Interface mutations in a minibinder designed against the thioesterase YigI

The target was the medium/long-chain acyl-CoA thioesterase YigI from Actinomycetes.

Target sequence: MIESSAESLALAAAVLDAQPFNAVVGARITAFGGGNAELVLDIEDRHRQQFGVAHGGVLAYLADNALTFAAGSVLGTDVLTGGVDVNYLRAARDGRLRTTATVVHRARTHAVTTAEIWHETDGAEPRLCAIARGTVFVTAPGASR

Starting minibinder sequence: NSSFSSADIKKEAKRLVEEAKKKYPDLTDTQLRNLNTFFIKALERGVDINLEKAVSFFLMFQQ

All structures and binding effects described here were predicted by a model, and none was measured in an experiment.

The first step applied R45Q+F61L+Q62H to the starting binder. R45, in helix 2, had formed a salt bridge with target D17 and rested against A10 and A13. In the binder's C-terminal loop, F61 had sat among target V15, F32, T68, F69 and G72, while Q62 had only grazed the surface. The variant ranked far lower. Q45 retained only target A10, L61 no longer reached target F32 or G72, and H62 remained marginal. Both the lost charge pair and the less completely filled hydrophobic pocket were plausible causes.

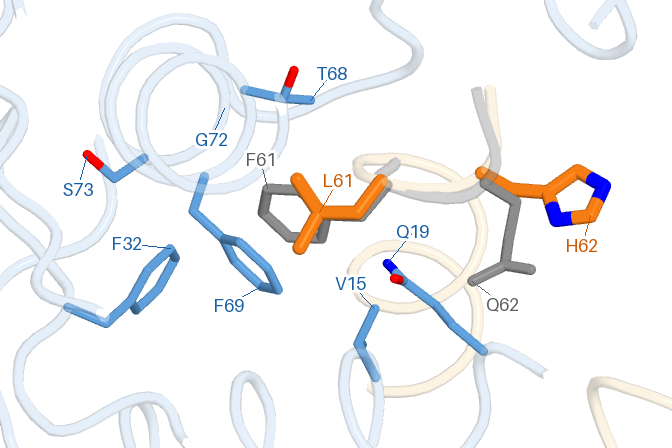
F61L and Q62H near target V15, Q19, F32, T68 and F69, with old side chains in gray, new ones in orange and target residues in blue. Here and below, any dashes link polar atoms that lie close in one sampled model; the text counts only contacts that most of the models share.

Step 2, again from the starting design, was D26E+K53M+F57Y. Binder loop residue D26 had made no steady contact. In helix 3, K53 had paired with target E7, and F57 had lain against target I2, L11, A12, V15 and F32. The ranking was essentially unchanged, and the mutations were not kept. E26 brushed target R145, M53 exchanged the salt bridge for packing on target L11, and Y57 gained target S8 but lost A12 and V15. Binder N34 and F38 also lost touch with target P20 and L11, respectively. The new packing may have offset these losses.

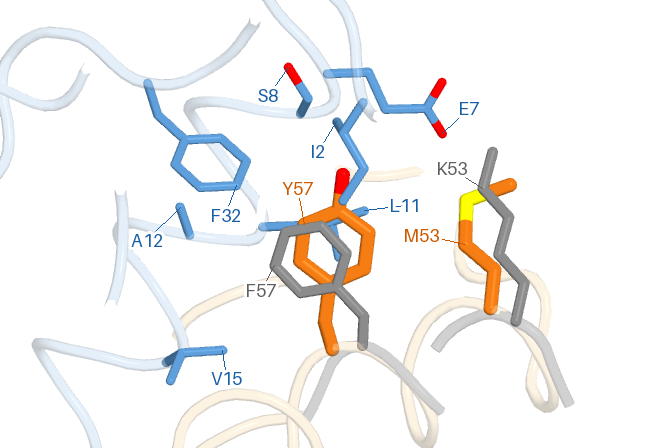
F57Y and K53M with target I2, E7, S8, L11, A12, V15 and F32.

Step 3, F38P+R45M+F61K, replaced the salt-bridging arginine, the pocket phenylalanine and F38, which had extended from helix 2 onto target L11, A14 and V15. The result was a much poorer predicted binder. It could not be placed reliably on the target, so its contacts were uninformative. On chemical grounds, proline could have disrupted the helix, methionine could not pair with target D17, and lysine brought a charge to a largely nonpolar site.

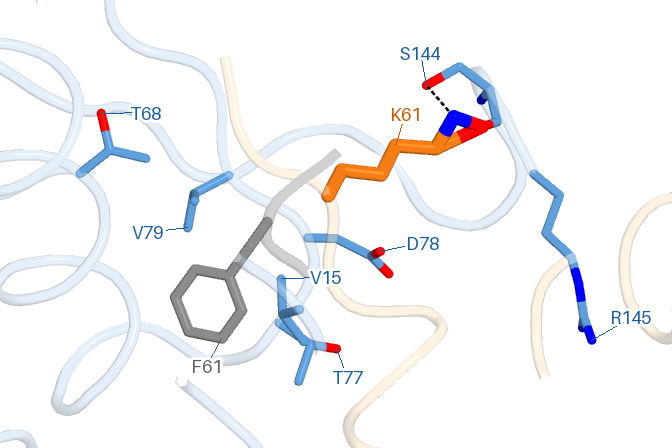
F61K with target V15, T68, T77, D78 and V79.

In step 4, F61Q alone changed the residue that had occupied the pocket around target F32 and F69. The modelled interface deteriorated. Q61 made only a faint contact with target T68, and nearby packing rearranged: binder F57, for example, lost target V15 and gained S8. This single mutation suggested that a flexible, polar amide was an inadequate substitute for a broad aromatic ring in the pocket.

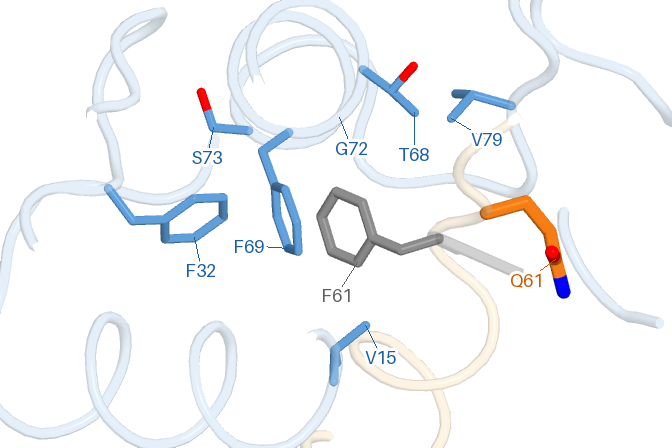
F61Q with target V15, F32, T68, F69 and G72.

Step 5 introduced D26A at the binder loop position that had lacked a steady partner. The design ranked about level with the start and was not carried forward. Alanine likewise made no lasting contact, implying that the acidic side chain had contributed little to the interface.

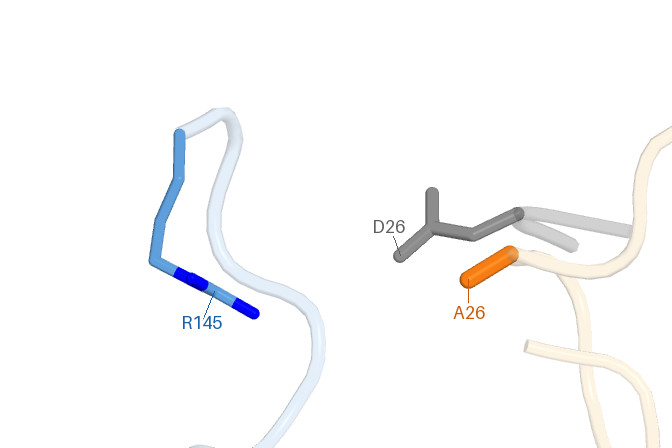
D26A shown with target R145.

Step 6 was V47H, in the loop following binder helix 2, where valine had leaned on target L11. It was predicted to impair binding severely. H47 lay against target E7 instead, and the contacts of binder N34 with target P20 and of binder F38 with target L11 disappeared. The larger, more polar ring probably fitted poorly beside the leucine and disturbed the seating of helix 2.

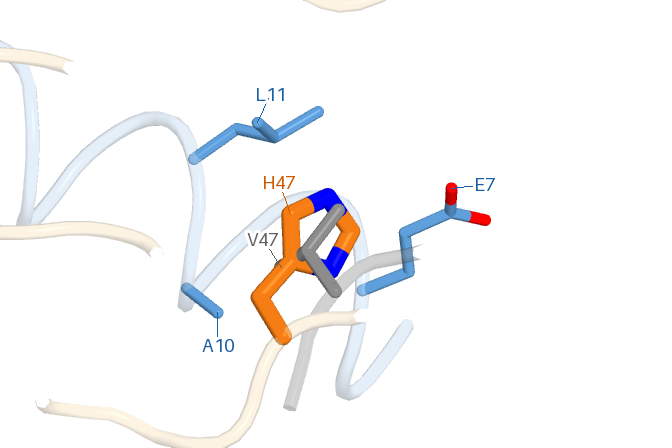
V47H with target E7, A10 and L11.

In step 7, D26W put a bulky aromatic side chain in place of the binder's unengaged loop aspartate. Predicted binding was about the same, and the starting sequence remained the best design so far. W26 did reach target R145, but a contact with the last residue of the target chain, which may be mobile, apparently added little.

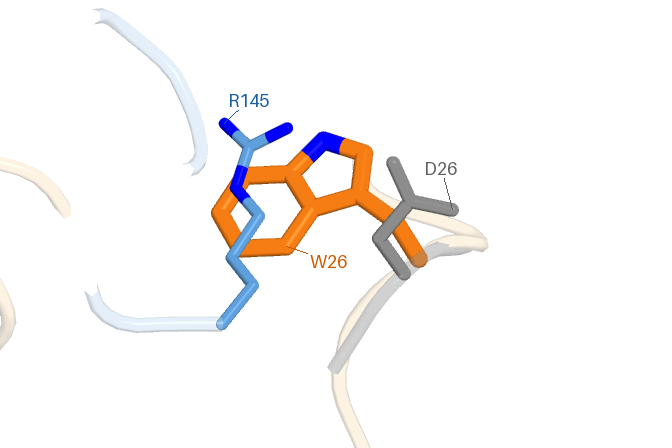
D26W shown with target R145.

Step 8 combined D26N+R45M+F58M. Of these binder residues, only R45 had been firmly engaged, at target A10, A13 and D17; F58, in helix 3, had just skimmed target V15. The variant ranked far worse, and no dependable binding arrangement emerged. Since position 26 had tolerated other substitutions, the likelier causes were removal of the salt bridge or loss of support that F58 may have given the binder's own fold.

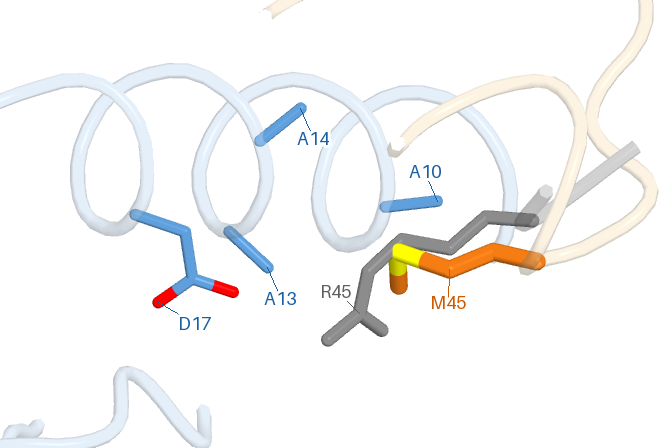
R45M with target A10, A13, A14 and D17.

Step 9 introduced N34V+M60K+F61Y. In helix 2, N34 had touched target P20. M60, at the end of helix 3, had contacted target I2, G72, G76 and T77 and shared a main-chain hydrogen bond with V79, while binder F61 had filled the adjacent pocket. The variant was a better predicted binder and became the best design so far. V34 covered target A18 as well as P20, matching a nonpolar side chain to a nonpolar patch. K60 kept the bond to target V79 and added hydrogen bonds to the backbone of G72 and L75, where a target helix ends and exposed carbonyls would suit a lysine. Y61 stayed in the pocket, trading target V15 for V79. Any of these changes could have contributed to the gain.

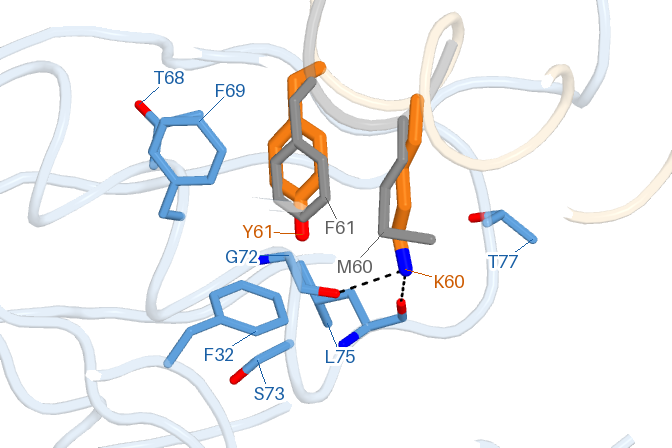
F61Y and M60K with target F32, T68, F69, G72, L75 and T77.

Step 10 added L59M to this new design, at a helix 3 position that had only brushed target D78. The variant ranked lower. M59 now lay against target R145, a contact that did not explain the decline. Leucine may have been better at holding the end of the binder helix in shape.

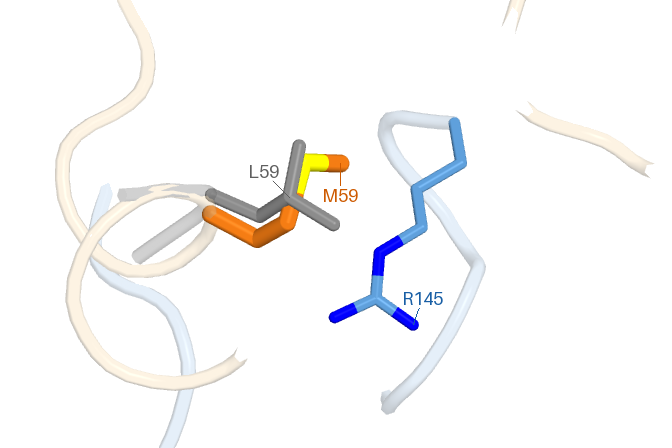
L59M shown with target R145.

Step 11, Y61H, replaced the binder tyrosine that had nestled among target F32, T68, F69, G72 and V79. It was predicted to impair binding greatly, and the model could no longer position the binder with confidence. Taken with F61Q, this suggested that the pocket needed a large, mostly hydrophobic ring, and that the smaller, more polar imidazole did not suffice.

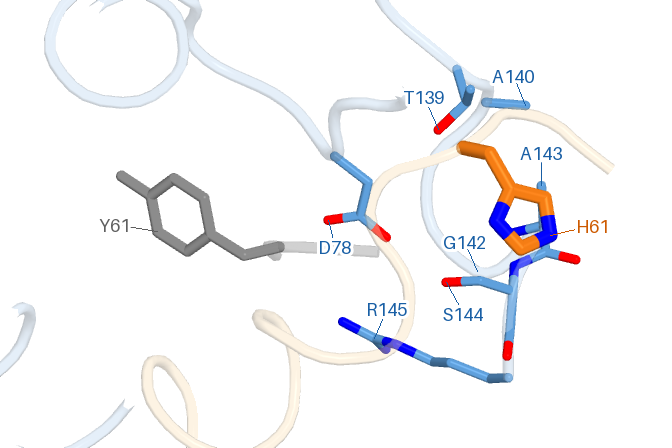
Y61H, superimposed on the earlier design, with target D78, T139, A140, S144 and R145.

Step 12 was D8E+T30D+Y61F. Binder D8 in helix 1 and T30 in helix 2 had made no regular contact, whereas Y61 had occupied the pocket. The ranking hardly moved, and the step 9 design was retained. E8 and D30 stayed out of the interface, and F61 kept the tyrosine's partners except target V79. The hydroxyl therefore seemed dispensable, hinting that the gain in step 9 owed more to V34 or K60, although neither was tested alone.

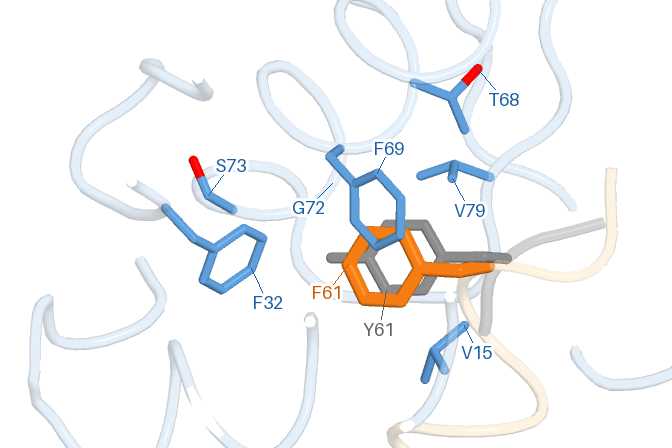
Y61F with target F32, T68, F69, G72 and V79.

In step 13, V47A shortened the binder loop residue that, in the best design so far, had touched target E7 and L11. The design ranked worse. A47 scarcely reached target A10 and L11, and a new hydrogen bond from binder Y61 to the backbone of target S73 evidently did not compensate. Together with V47H, this pointed to a need for a medium-sized hydrophobic side chain at position 47.

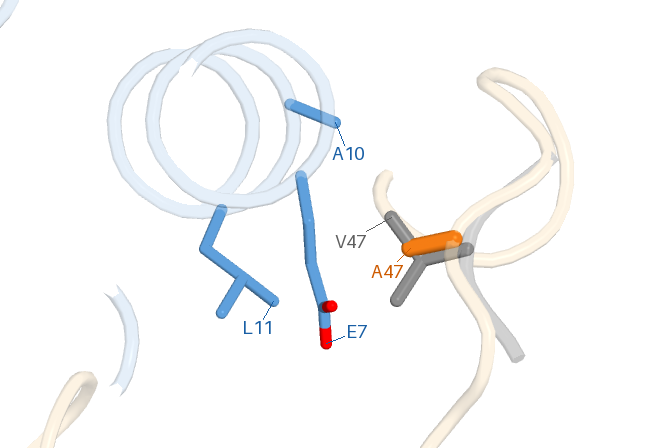
V47A with target E7, A10 and L11.

Step 14 combined V34T+R45F+F57M. V34 had covered target A18 and P20, R45 had paired with target D17, and F57 had pressed against target L11, A12, V15 and F32. This was a far poorer predicted binder, with no trustworthy placement on the target. Added polarity at position 34, loss of charge at 45 and removal of the ring at 57 were all possible causes and could not be separated.

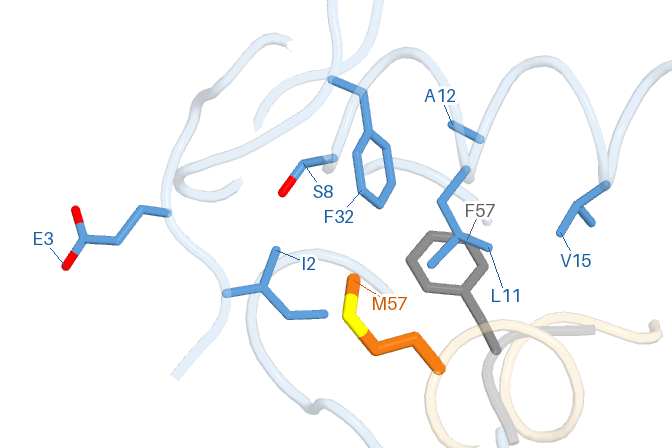
F57M with target L11, A12, V15 and F32.

Step 15, Q31E+V34L+F57L, changed Q31, a helix 2 residue without a steady partner, along with V34 at target A18 and P20 and F57 on the patch around target L11 and F32. The modelled interface deteriorated sharply. L34 kept only target P20, and L57 only target L11 and V15. Target R145 gained a salt bridge with binder E31 and a backbone hydrogen bond with binder D26. These peripheral gains were probably outweighed by the lost packing, as leucine preserved hydrophobicity but not shape.

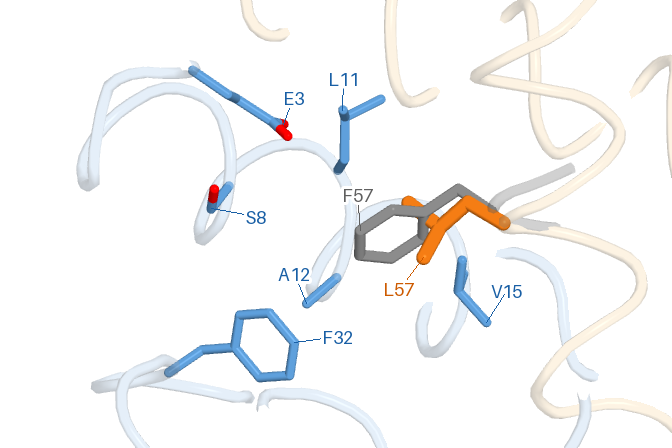
F57L with target S8, L11, A12, V15 and F32.

Step 16 introduced R45W+Q62T+Q63H. R45 had held target D17 and adjoined A10 and A13. At the binder's C-terminus, Q62 had lightly touched target V79, L80 and T81, and Q63 had packed against and hydrogen-bonded to target T68. The variant ranked much lower. W45 settled on target L9 and A10, neither T62 nor H63 held a contact, and the binder shifted, with V34 and T37 moving from target A18 toward A14. The salt bridge may have kept helix 2 in register, although release of the C-terminus could also have allowed the slip.

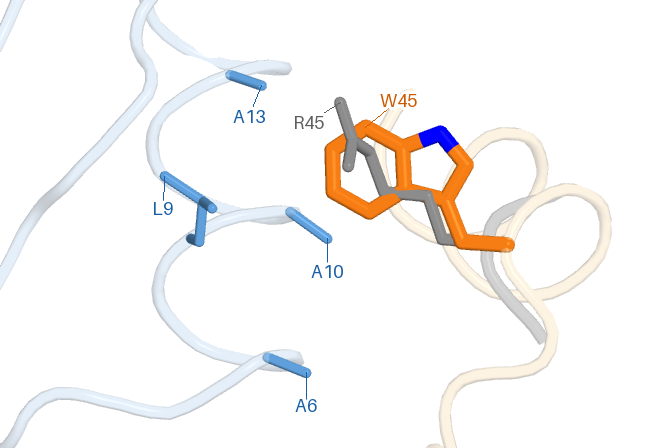
R45W, with the two binders superimposed, beside target A6, L9, A10 and A13.

In step 17, Q63L alone replaced the terminal binder glutamine that had hydrogen-bonded to target T68. The mutation was predicted to improve binding and was kept. L63 gave up the hydrogen bond but packed against target Q19, N65, T68 and F69. Broader nonpolar coverage beside the pocket holding binder Y61 was probably worth more than a polar bond that had to compete with water.

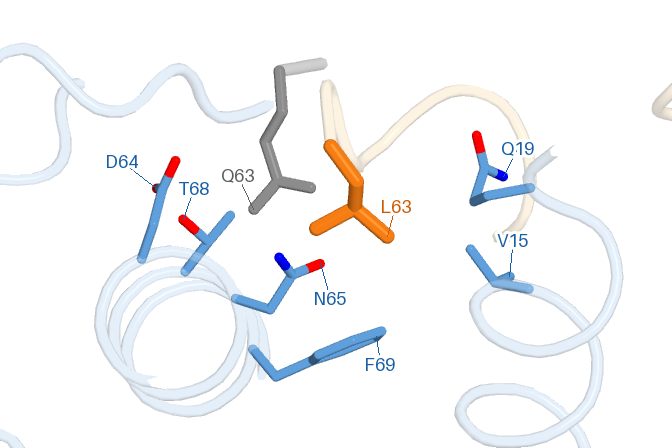
Q63L with target Q19, N65, T68 and F69.

The best design overall carried N34V+M60K+F61Y+Q63L. It ranked higher than the starting design, and its interface was predicted with confidence.

Final minibinder sequence: NSSFSSADIKKEAKRLVEEAKKKYPDLTDTQLRVLNTFFIKALERGVDINLEKAVSFFLKYQL

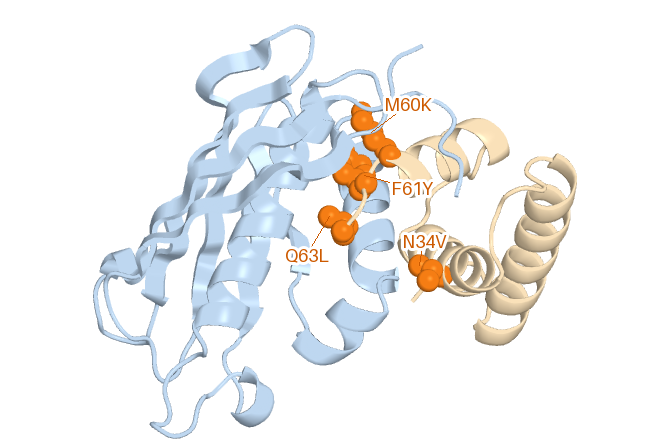
The whole final complex, with the target in pale blue, the binder in pale orange and the side chains that differ from the start as orange spheres.

Overall, the predictions favored close hydrophobic packing against two target helices and the nearby F32. The clearest preferences, each supported by single mutations, were for phenylalanine or tyrosine at binder position 61 in the pocket at target F32, T68, F69 and G72, for valine at 47 against target L11, and for leucine over glutamine at 63. Evidence from combined mutations was less direct. It favored an aromatic ring at binder position 57, valine at 34 over target A18 and P20, lysine at 60 for the backbone of target G72 and L75, and retention of F38 on target L11, A14 and V15. It also favored arginine at 45 opposite target D17, since every variant lacking it ranked far lower, though each had other mutations too.

The predictions disfavored smaller polar side chains at binder position 61, both alanine and histidine at 47, and methionine in place of L59. Position 26 was tolerant, but no variant that reached for target R145 ranked higher, so preserving the central packing appeared more useful than adding contacts at the target's tail.